# Tracing a minibinder across a bacterial DUF4037 domain-containing protein

The surface covered by the binder was mostly helical, with loops along its edges, and it mixed hydrophobic side chains with charged ones, many of them acidic. It belonged to a bacterial DUF4037 domain-containing protein. The starting design, a 70-residue minibinder, lay against it mainly through its first and second helices.

Target sequence: MKNFRLLTGNLPSYDKQILKALNRGDLVSVNHRISAFIESYFDIIFAVNELTHPGEKRMIDYAKEHAKFLPKDFEENMNELLSSIGSNINDVENNLKTIIKNLEDII

Starting binder: SIRRAFTALEFAAGRVSDEIKENIAYIVLGALLKRGESRYFYEIKEKFKDDPVLSKAAQEFIEIAEAENN

Structure prediction before any mutation:
Amino acid sequence: MKNFRLLTGNLPSYDKQILKALNRGDLVSVNHRISAFIESYFDIIFAVNELTHPGEKRMIDYAKEHAKFLPKDFEENMNELLSSIGSNINDVENNLKTIIKNLEDII
Amino acid sequence: SIRRAFTALEFAAGRVSDEIKENIAYIVLGALLKRGESRYFYEIKEKFKDDPVLSKAAQEFIEIAEAENN
Repeated sequence: MKNFRLLTGNLPSYDKQILKALNRGDLVSVNHRISAFIESYFDIIFAVNELTHPGEKRMIDYAKEHAKFLPKDFEENMNELLSSIGSNINDVENNLKTIIKNLEDII
Repeated sequence: SIRRAFTALEFAAGRVSDEIKENIAYIVLGALLKRGESRYFYEIKEKFKDDPVLSKAAQEFIEIAEAENN
């Protein structure tokens, strides 16, 4: 049986690890994995825009000011993902799916 | 565009974290697979052959793409 998540362009290893951590209530692991995902997400945005990475400070503002290609709703997507970490397991999964789909459109 | 995909993969090759590299690779290769551009996977594997994480991801996607071919 093939892994159909790869066919949709999702992050199978992160998606599975985040969901496993959420299912066991391991918020420290969830936070770690989401931080790594966000780092990868912005790495892709800066790479496709040929921008020098500004470091971790004010990445959203920097992308808004300088990037020509931004994922649809990227600021809202990031804010919703970050706010859902401590509140709703299903929101995290749905947020990740939306975020990946919108990111794929600028690659 | 395929140019943006290669640029993102070159950026990934410069990262220290295997976790970050793998994330970038899976997102980019997944996007290419979804839009029917798997013909580039062998080129990607060769270009990044000295990077164990990127070359492994490329090989994984080659196998997925070939299993889907009749």

All structures and binding effects described here were computed, and none has been checked by experiment. Each trial made one or more changes to the incumbent, the best design up to that point, and was compared with it. Changes always refer to the binder, and residues of the target are identified as such.

## Trial 1: R4W

R4W caused a large decrease in predicted affinity. In the binder's first helix, R4 had rested against target V48, F69, I106 and I107 while hydrogen bonding to the backbone of target I106. The tryptophan variant could not be placed reliably on the target. A rigid double ring may have been a poor substitute for a flexible chain with a polar tip. The starting design remained the incumbent.

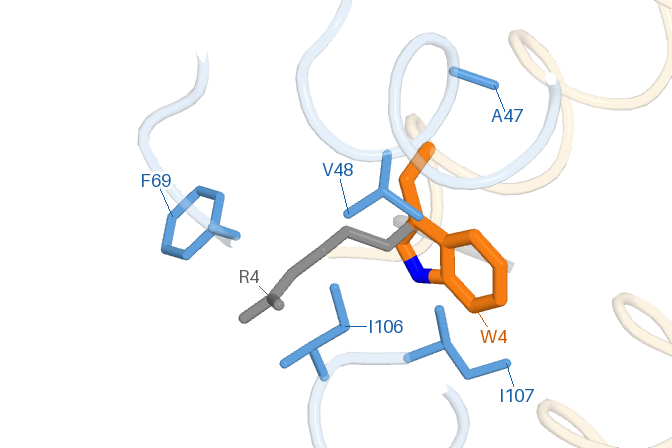
R4W near target V48, F69, I106 and I107, with the old side chain in gray, the new one in orange and target residues in blue. Throughout, dashed lines are the polar contacts of just the one model drawn; only those that persist from model to model count as bonds in the text.

## Trial 2: N23G

With N23G, predicted affinity was essentially unchanged. N23, in the second helix, had touched target Y14 and hydrogen bonded to target S40, whereas glycine only grazed them. The binder shifted, letting its I20 form a backbone hydrogen bond with target S40 and its V28 reach target I44. These gains may have offset the loss. The change was not kept.

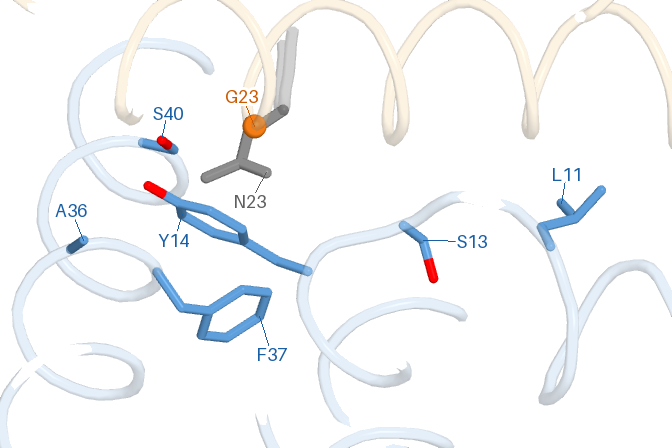
N23G with target Y14, A36, F37 and S40.

## Trial 3: I24E

Predicted affinity decreased sharply with I24E, and it was discarded. The second-helix isoleucine had nestled against target S40, D43 and I44, but glutamate left the binder without a dependable binding position. Burying a negative charge beside an aspartate and a hydrophobic side chain was probably too costly.

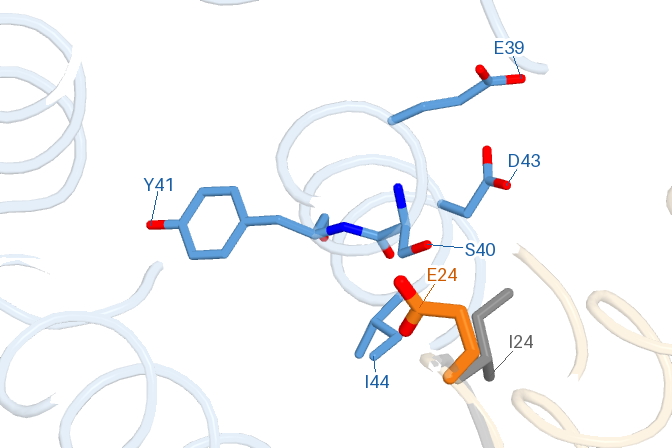
I24E, laid onto the earlier design's pose, with target S40, D43 and I44.

## Trial 4: T7L+E19Q+A67E

The combination T7L+E19Q+A67E increased predicted affinity and became the incumbent. In the first helix, T7 had only brushed target A47, while the longer leucine lay against target E50. In the second, E19Q gave up a salt bridge to target R33 and contact with target A36. Position 67, in the fourth helix, made no lasting target contact before or after. Leucine's added contact was a plausible source of the gain, but no change was tested alone.

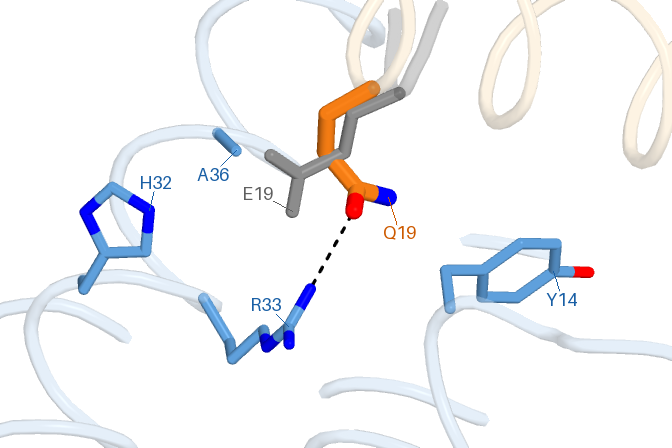
E19Q with target H32, R33 and A36.

## Trial 5: R4Y+R35Y

A large decrease in predicted affinity followed R4Y+R35Y, so neither change was retained. Y4 still met target V48 and F69 but lost arginine's contact with target I107 and its bond to the target I106 backbone. In the second helix, Y35 hydrogen bonded to target D105, where R35 had bonded to the target I107 backbone. Binder Y26 and K34 also lost packing against target P12 and E104, respectively. Both arginines had held the end of the target chain, and either substitution could have been responsible.

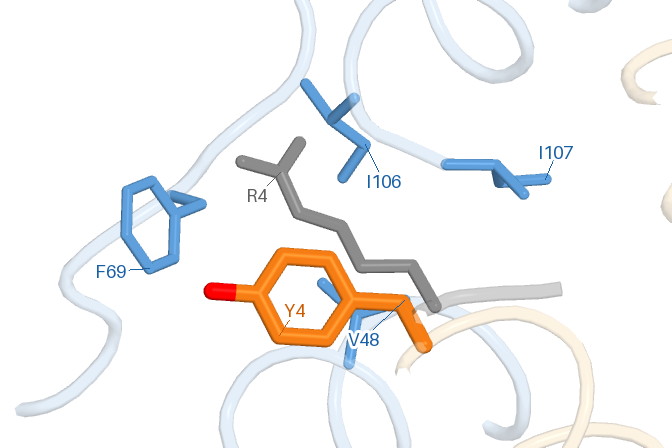
R4Y with target V48, F69, I106 and I107.

## Trial 6: V53I

V53I left predicted affinity about where it was. Neither valine nor isoleucine at this fourth-helix position engaged the target consistently, so an extra methyl group probably had little to offer. Binder Q19 picked up contact with target A36, but the incumbent stayed in place.

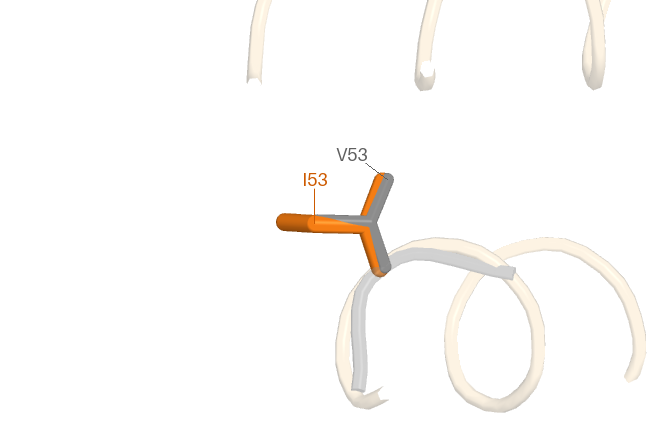
V53I, with no target residue close enough to be drawn.

## Trial 7: F11Y+Q19E

Predicted affinity increased with F11Y+Q19E, and both changes were carried forward. In the first helix, tyrosine preserved phenylalanine's contacts with target D43 and A47 and added target H53. Restoring E19 brought back the salt bridge to target R33 and the contact with target A36, while binder Y26 gained target L11. Wider ring contact and recovered charge pairing were both reasonable explanations, and this trial could not separate them.

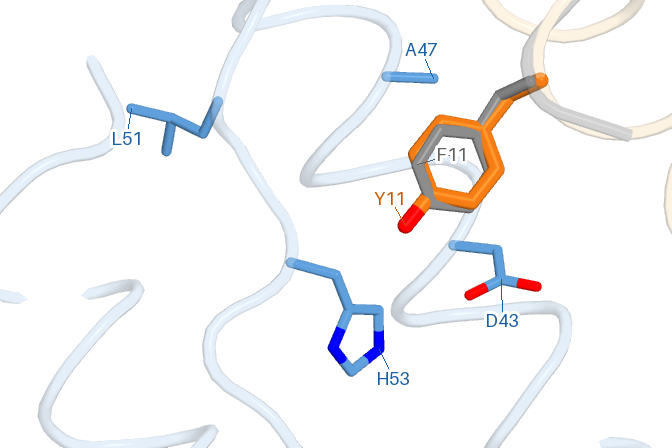
F11Y with target D43, A47, L51 and H53.

## Trial 8: R4F

R4F on its own decreased predicted affinity and was set aside. Phenylalanine met the same target residues as arginine, V48, F69 and I107, but could not hydrogen bond to the target I106 backbone. A new backbone bond from binder I20 to target S40 did not make up the difference. Every aromatic tried at position 4 had appeared in a weaker-ranked design, suggesting that this site favored arginine's flexibility and hydrogen bonding as well as nonpolar contact.

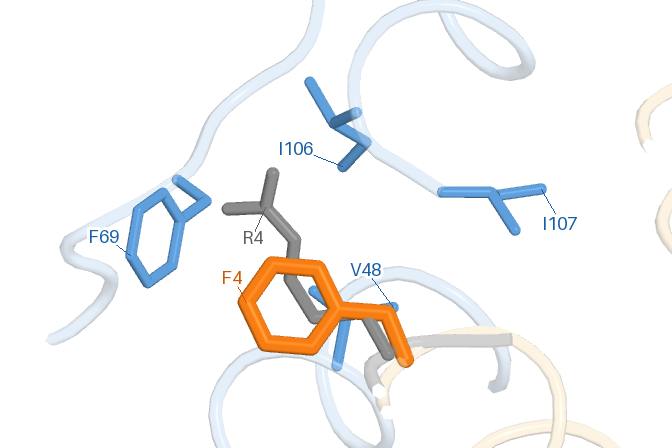
R4F with target V48, F69, I106 and I107.

## Trial 9: R3K+Y11N

R3K+Y11N made no appreciable difference to predicted affinity and was not adopted. Lysine, in the first helix, maintained arginine's salt bridge to target E50. N11 lost target H53 but stayed against target D43 and A47, adding a hydrogen bond to the aspartate. Elsewhere, binder R4 gained packing with target I106 and binder A8 with target I44, while binder R15 lost packing with target D43. The gains and losses appeared to balance.

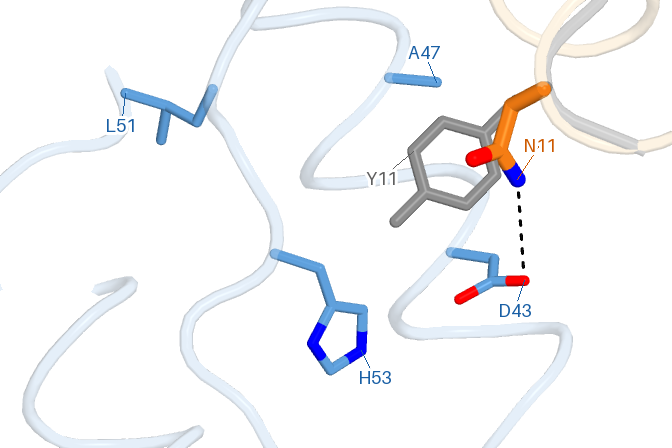
Y11N with target D43, A47, L51 and H53.

## Trial 10: Y11H

Predicted affinity held steady with Y11H, and the incumbent kept its tyrosine. Like asparagine, histidine hydrogen bonded to target D43 and touched target A47 without reaching target H53. Binder R15 and Y26 lost packing against target D43 and L11, respectively. Position 11 thus seemed tolerant, with a polar bond perhaps compensating for a smaller contact surface.

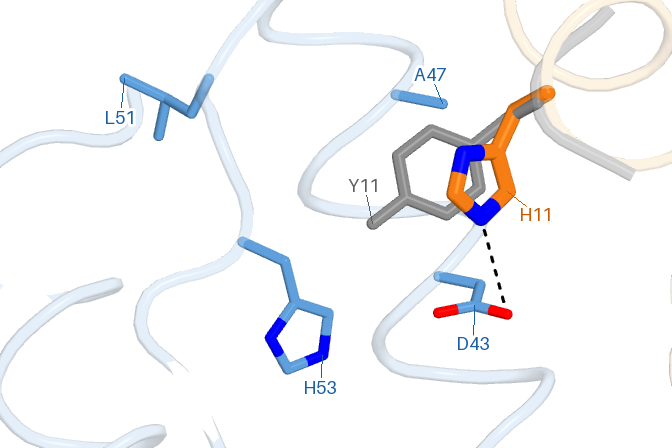
Y11H with target D43, A47, L51 and H53.

## Trial 11: I20T+E60D

The pair I20T+E60D decreased predicted affinity and was dropped. I20, in the second helix, had leaned on target A36 and E39, whereas the smaller, more polar threonine only skimmed target E39, S40 and D43. Position 60, in the fourth helix, had no persistent target contact in either form. Binder E22 gained target P12, and binder Y26 lost target S13. Thinner packing at position 20 was the likelier cause, though it was not isolated.

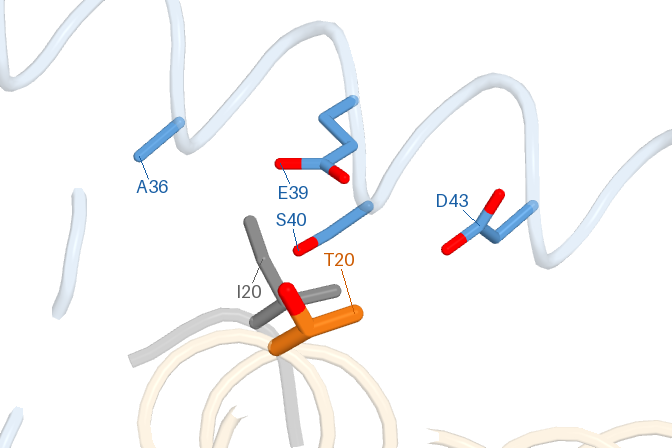
I20T with target A36, E39, S40 and D43.

## Trial 12: A12F

A12F brought an increase in predicted affinity and became the incumbent. Alanine in the first helix had made no regular target contact, but phenylalanine settled against target D43, F46, A47 and H53. Binder R4, L7 and A8 also gained packing with target I106, V48 and I44, respectively. In exchange, binder Y11 and R15 lost packing with target D43, and R15 lost its salt bridge to target E39. Filling this partly aromatic patch apparently outweighed those losses.

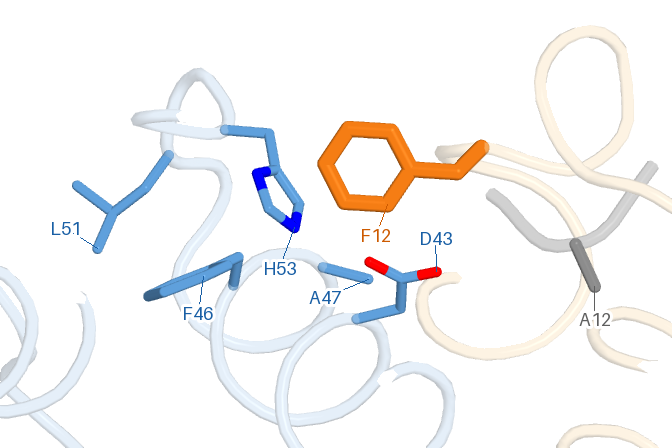
A12F, with the old binder laid onto the new pose, beside target D43, F46, A47 and H53.

## Trial 13: R35G

With R35G, predicted affinity decreased steeply, and arginine was retained. Glycine removed the hydrogen bond to the target I107 backbone, and the binder moved. Its N23 and A31 gained target Y14 and I107, but its L7 and A8 lost target V48 and I44, and its Y11 lost a bond to the target E50 backbone. R35 may have steadied the whole arrangement, although glycine could also have weakened the helix.

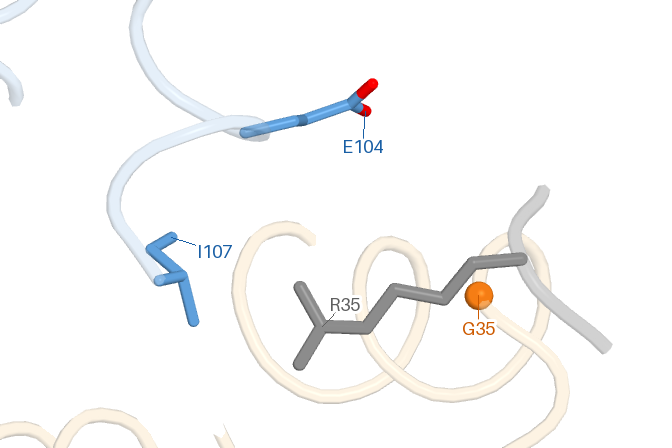
R35G with target E104 and I107.

## Trial 14: A31K

A31K produced a large decrease in predicted affinity and was rejected. The small second-helix alanine had sat directly against target E104. Lysine might in principle pair with that glutamate, yet no trustworthy arrangement of the complex emerged. There was probably too little room for a long side chain, whatever its charge.

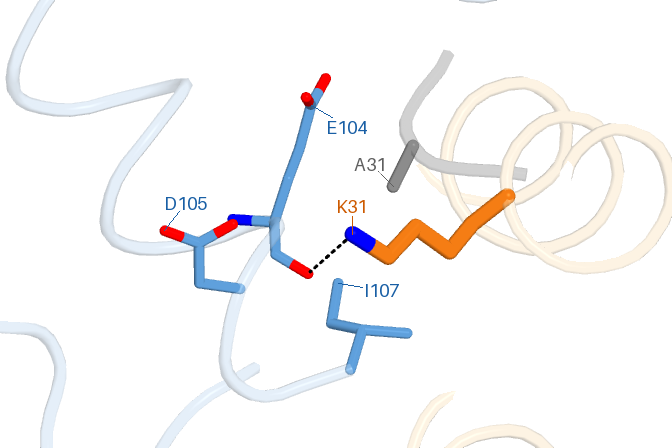
A31K with target E104, D105 and I107.

## Trial 15: F61K

Predicted affinity decreased greatly with F61K, leaving the incumbent in place. F61, in the fourth helix, had contacted target L11, and lysine did not. Binder R4, L7 and A8 also lost packing with target I106, V48 and I44, although binder Y11 gained a bond to the target L51 backbone. Such distant effects hinted that phenylalanine supported the binder's own fold as well as covering a hydrophobic target residue.

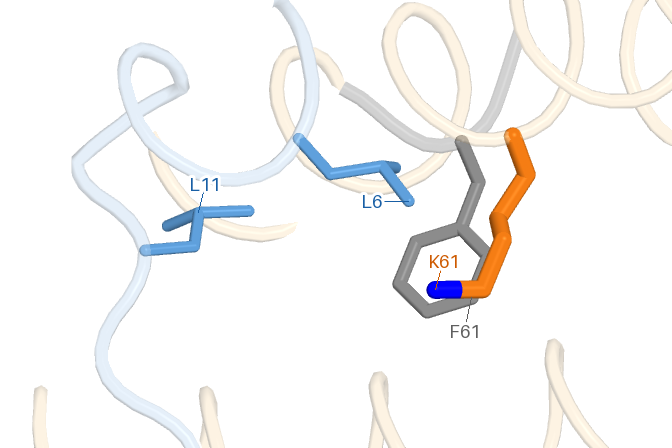
F61K with target L6 and L11.

## Trial 16: F12M

F12M decreased predicted affinity by a wide margin and was not kept. Methionine held none of the ring's contacts with target D43, F46, A47 and H53. The binder shifted, its I24 gaining target D43 while its A8 lost target I44 and its Y11 lost target E50. Since neither alanine nor methionine engaged this patch, the broad, flat shape of phenylalanine seemed to matter beyond hydrophobicity alone.

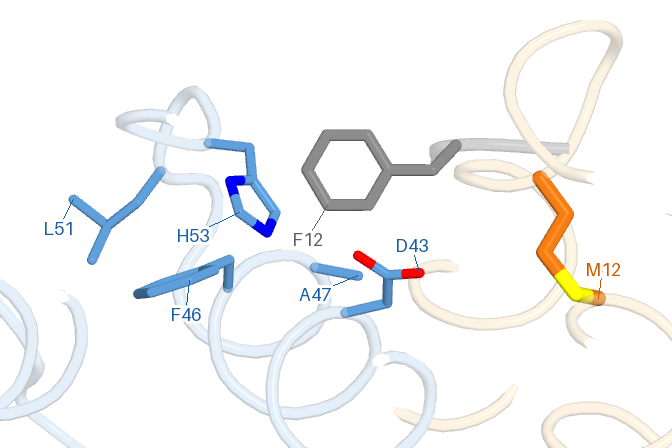
F12M with target D43, F46, A47 and H53.

## Trial 17: I20T+I24V+E60D

Together, I20T+I24V+E60D decreased predicted affinity, and none was carried forward. I20 had contacted target A36, E39 and S40, with a backbone bond to the serine, but threonine only brushed target Y14 and S40. V24 kept target I44 and lost target S40. E60 by now rested on target L11, which the shorter aspartate scarcely reached. The binder shifted, gaining some contacts while its A8 and Y11 lost target I44 and E50. Shortening three side chains probably loosened the fit, though their separate shares were unknown.

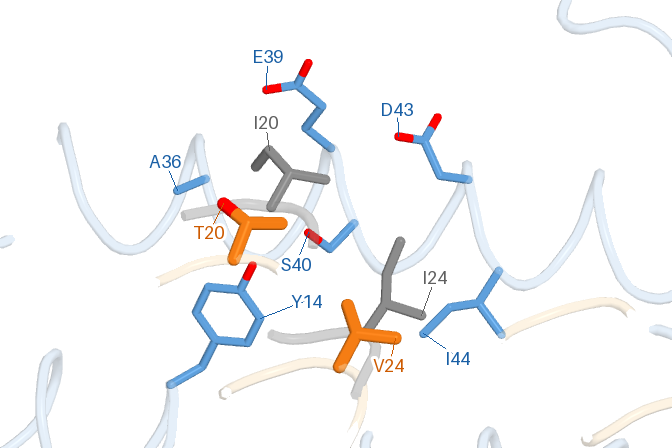
I20T+I24V with target Y14, A36, E39, S40, D43 and I44.

## The final design

The best design was the incumbent from trial 12, which differed from the start by T7L+F11Y+A12F+A67E. Its predicted affinity was far higher, and its interface was modeled with confidence. In this model, binder E67 formed a salt bridge with target R5, while binder E19 hydrogen bonded to target H32 instead of pairing with target R33.

Final binder: SIRRAFLALEYFAGRVSDEIKENIAYIVLGALLKRGESRYFYEIKEKFKDDPVLSKAAQEFIEIAEEENN

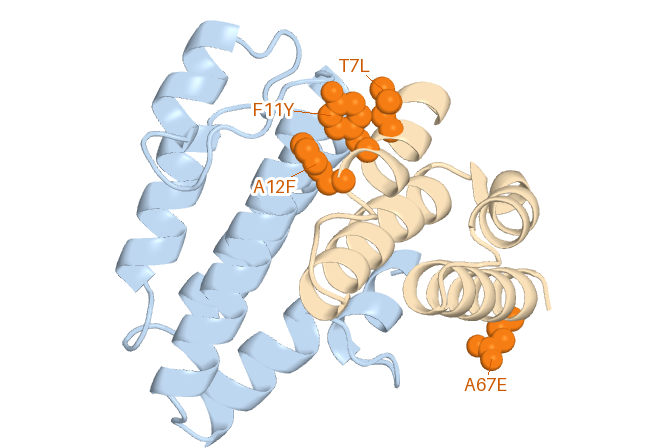
The whole final complex, with the target in pale blue, the binder in pale orange and side chains that differ from the start as orange spheres.

## What this target wants from a binder

The predictions favored phenylalanine at binder position 12, against target D43, F46, A47 and H53, and arginines at positions 4 and 35, bonding to the backbone of target I106 and I107. They also favored hydrophobic residues at position 24, over target I44, and position 61, by target L11, with a small residue at 31 against target E104. Isoleucine at 20 and leucine at 7 had support only from combined changes. Binder I27 made extensive hydrophobic contact but was never varied, while positions 3, 11, 23 and 53 tolerated the alternatives tried.

The modeled results argued against aromatic rings at position 4, glycine at 35, methionine or alanine at 12, and charged replacements at 24, 31 or 61. Overall, they favored a binder that filled the aromatic patch, kept its close hydrophobic fit and held the end of the target chain with hydrogen bonds.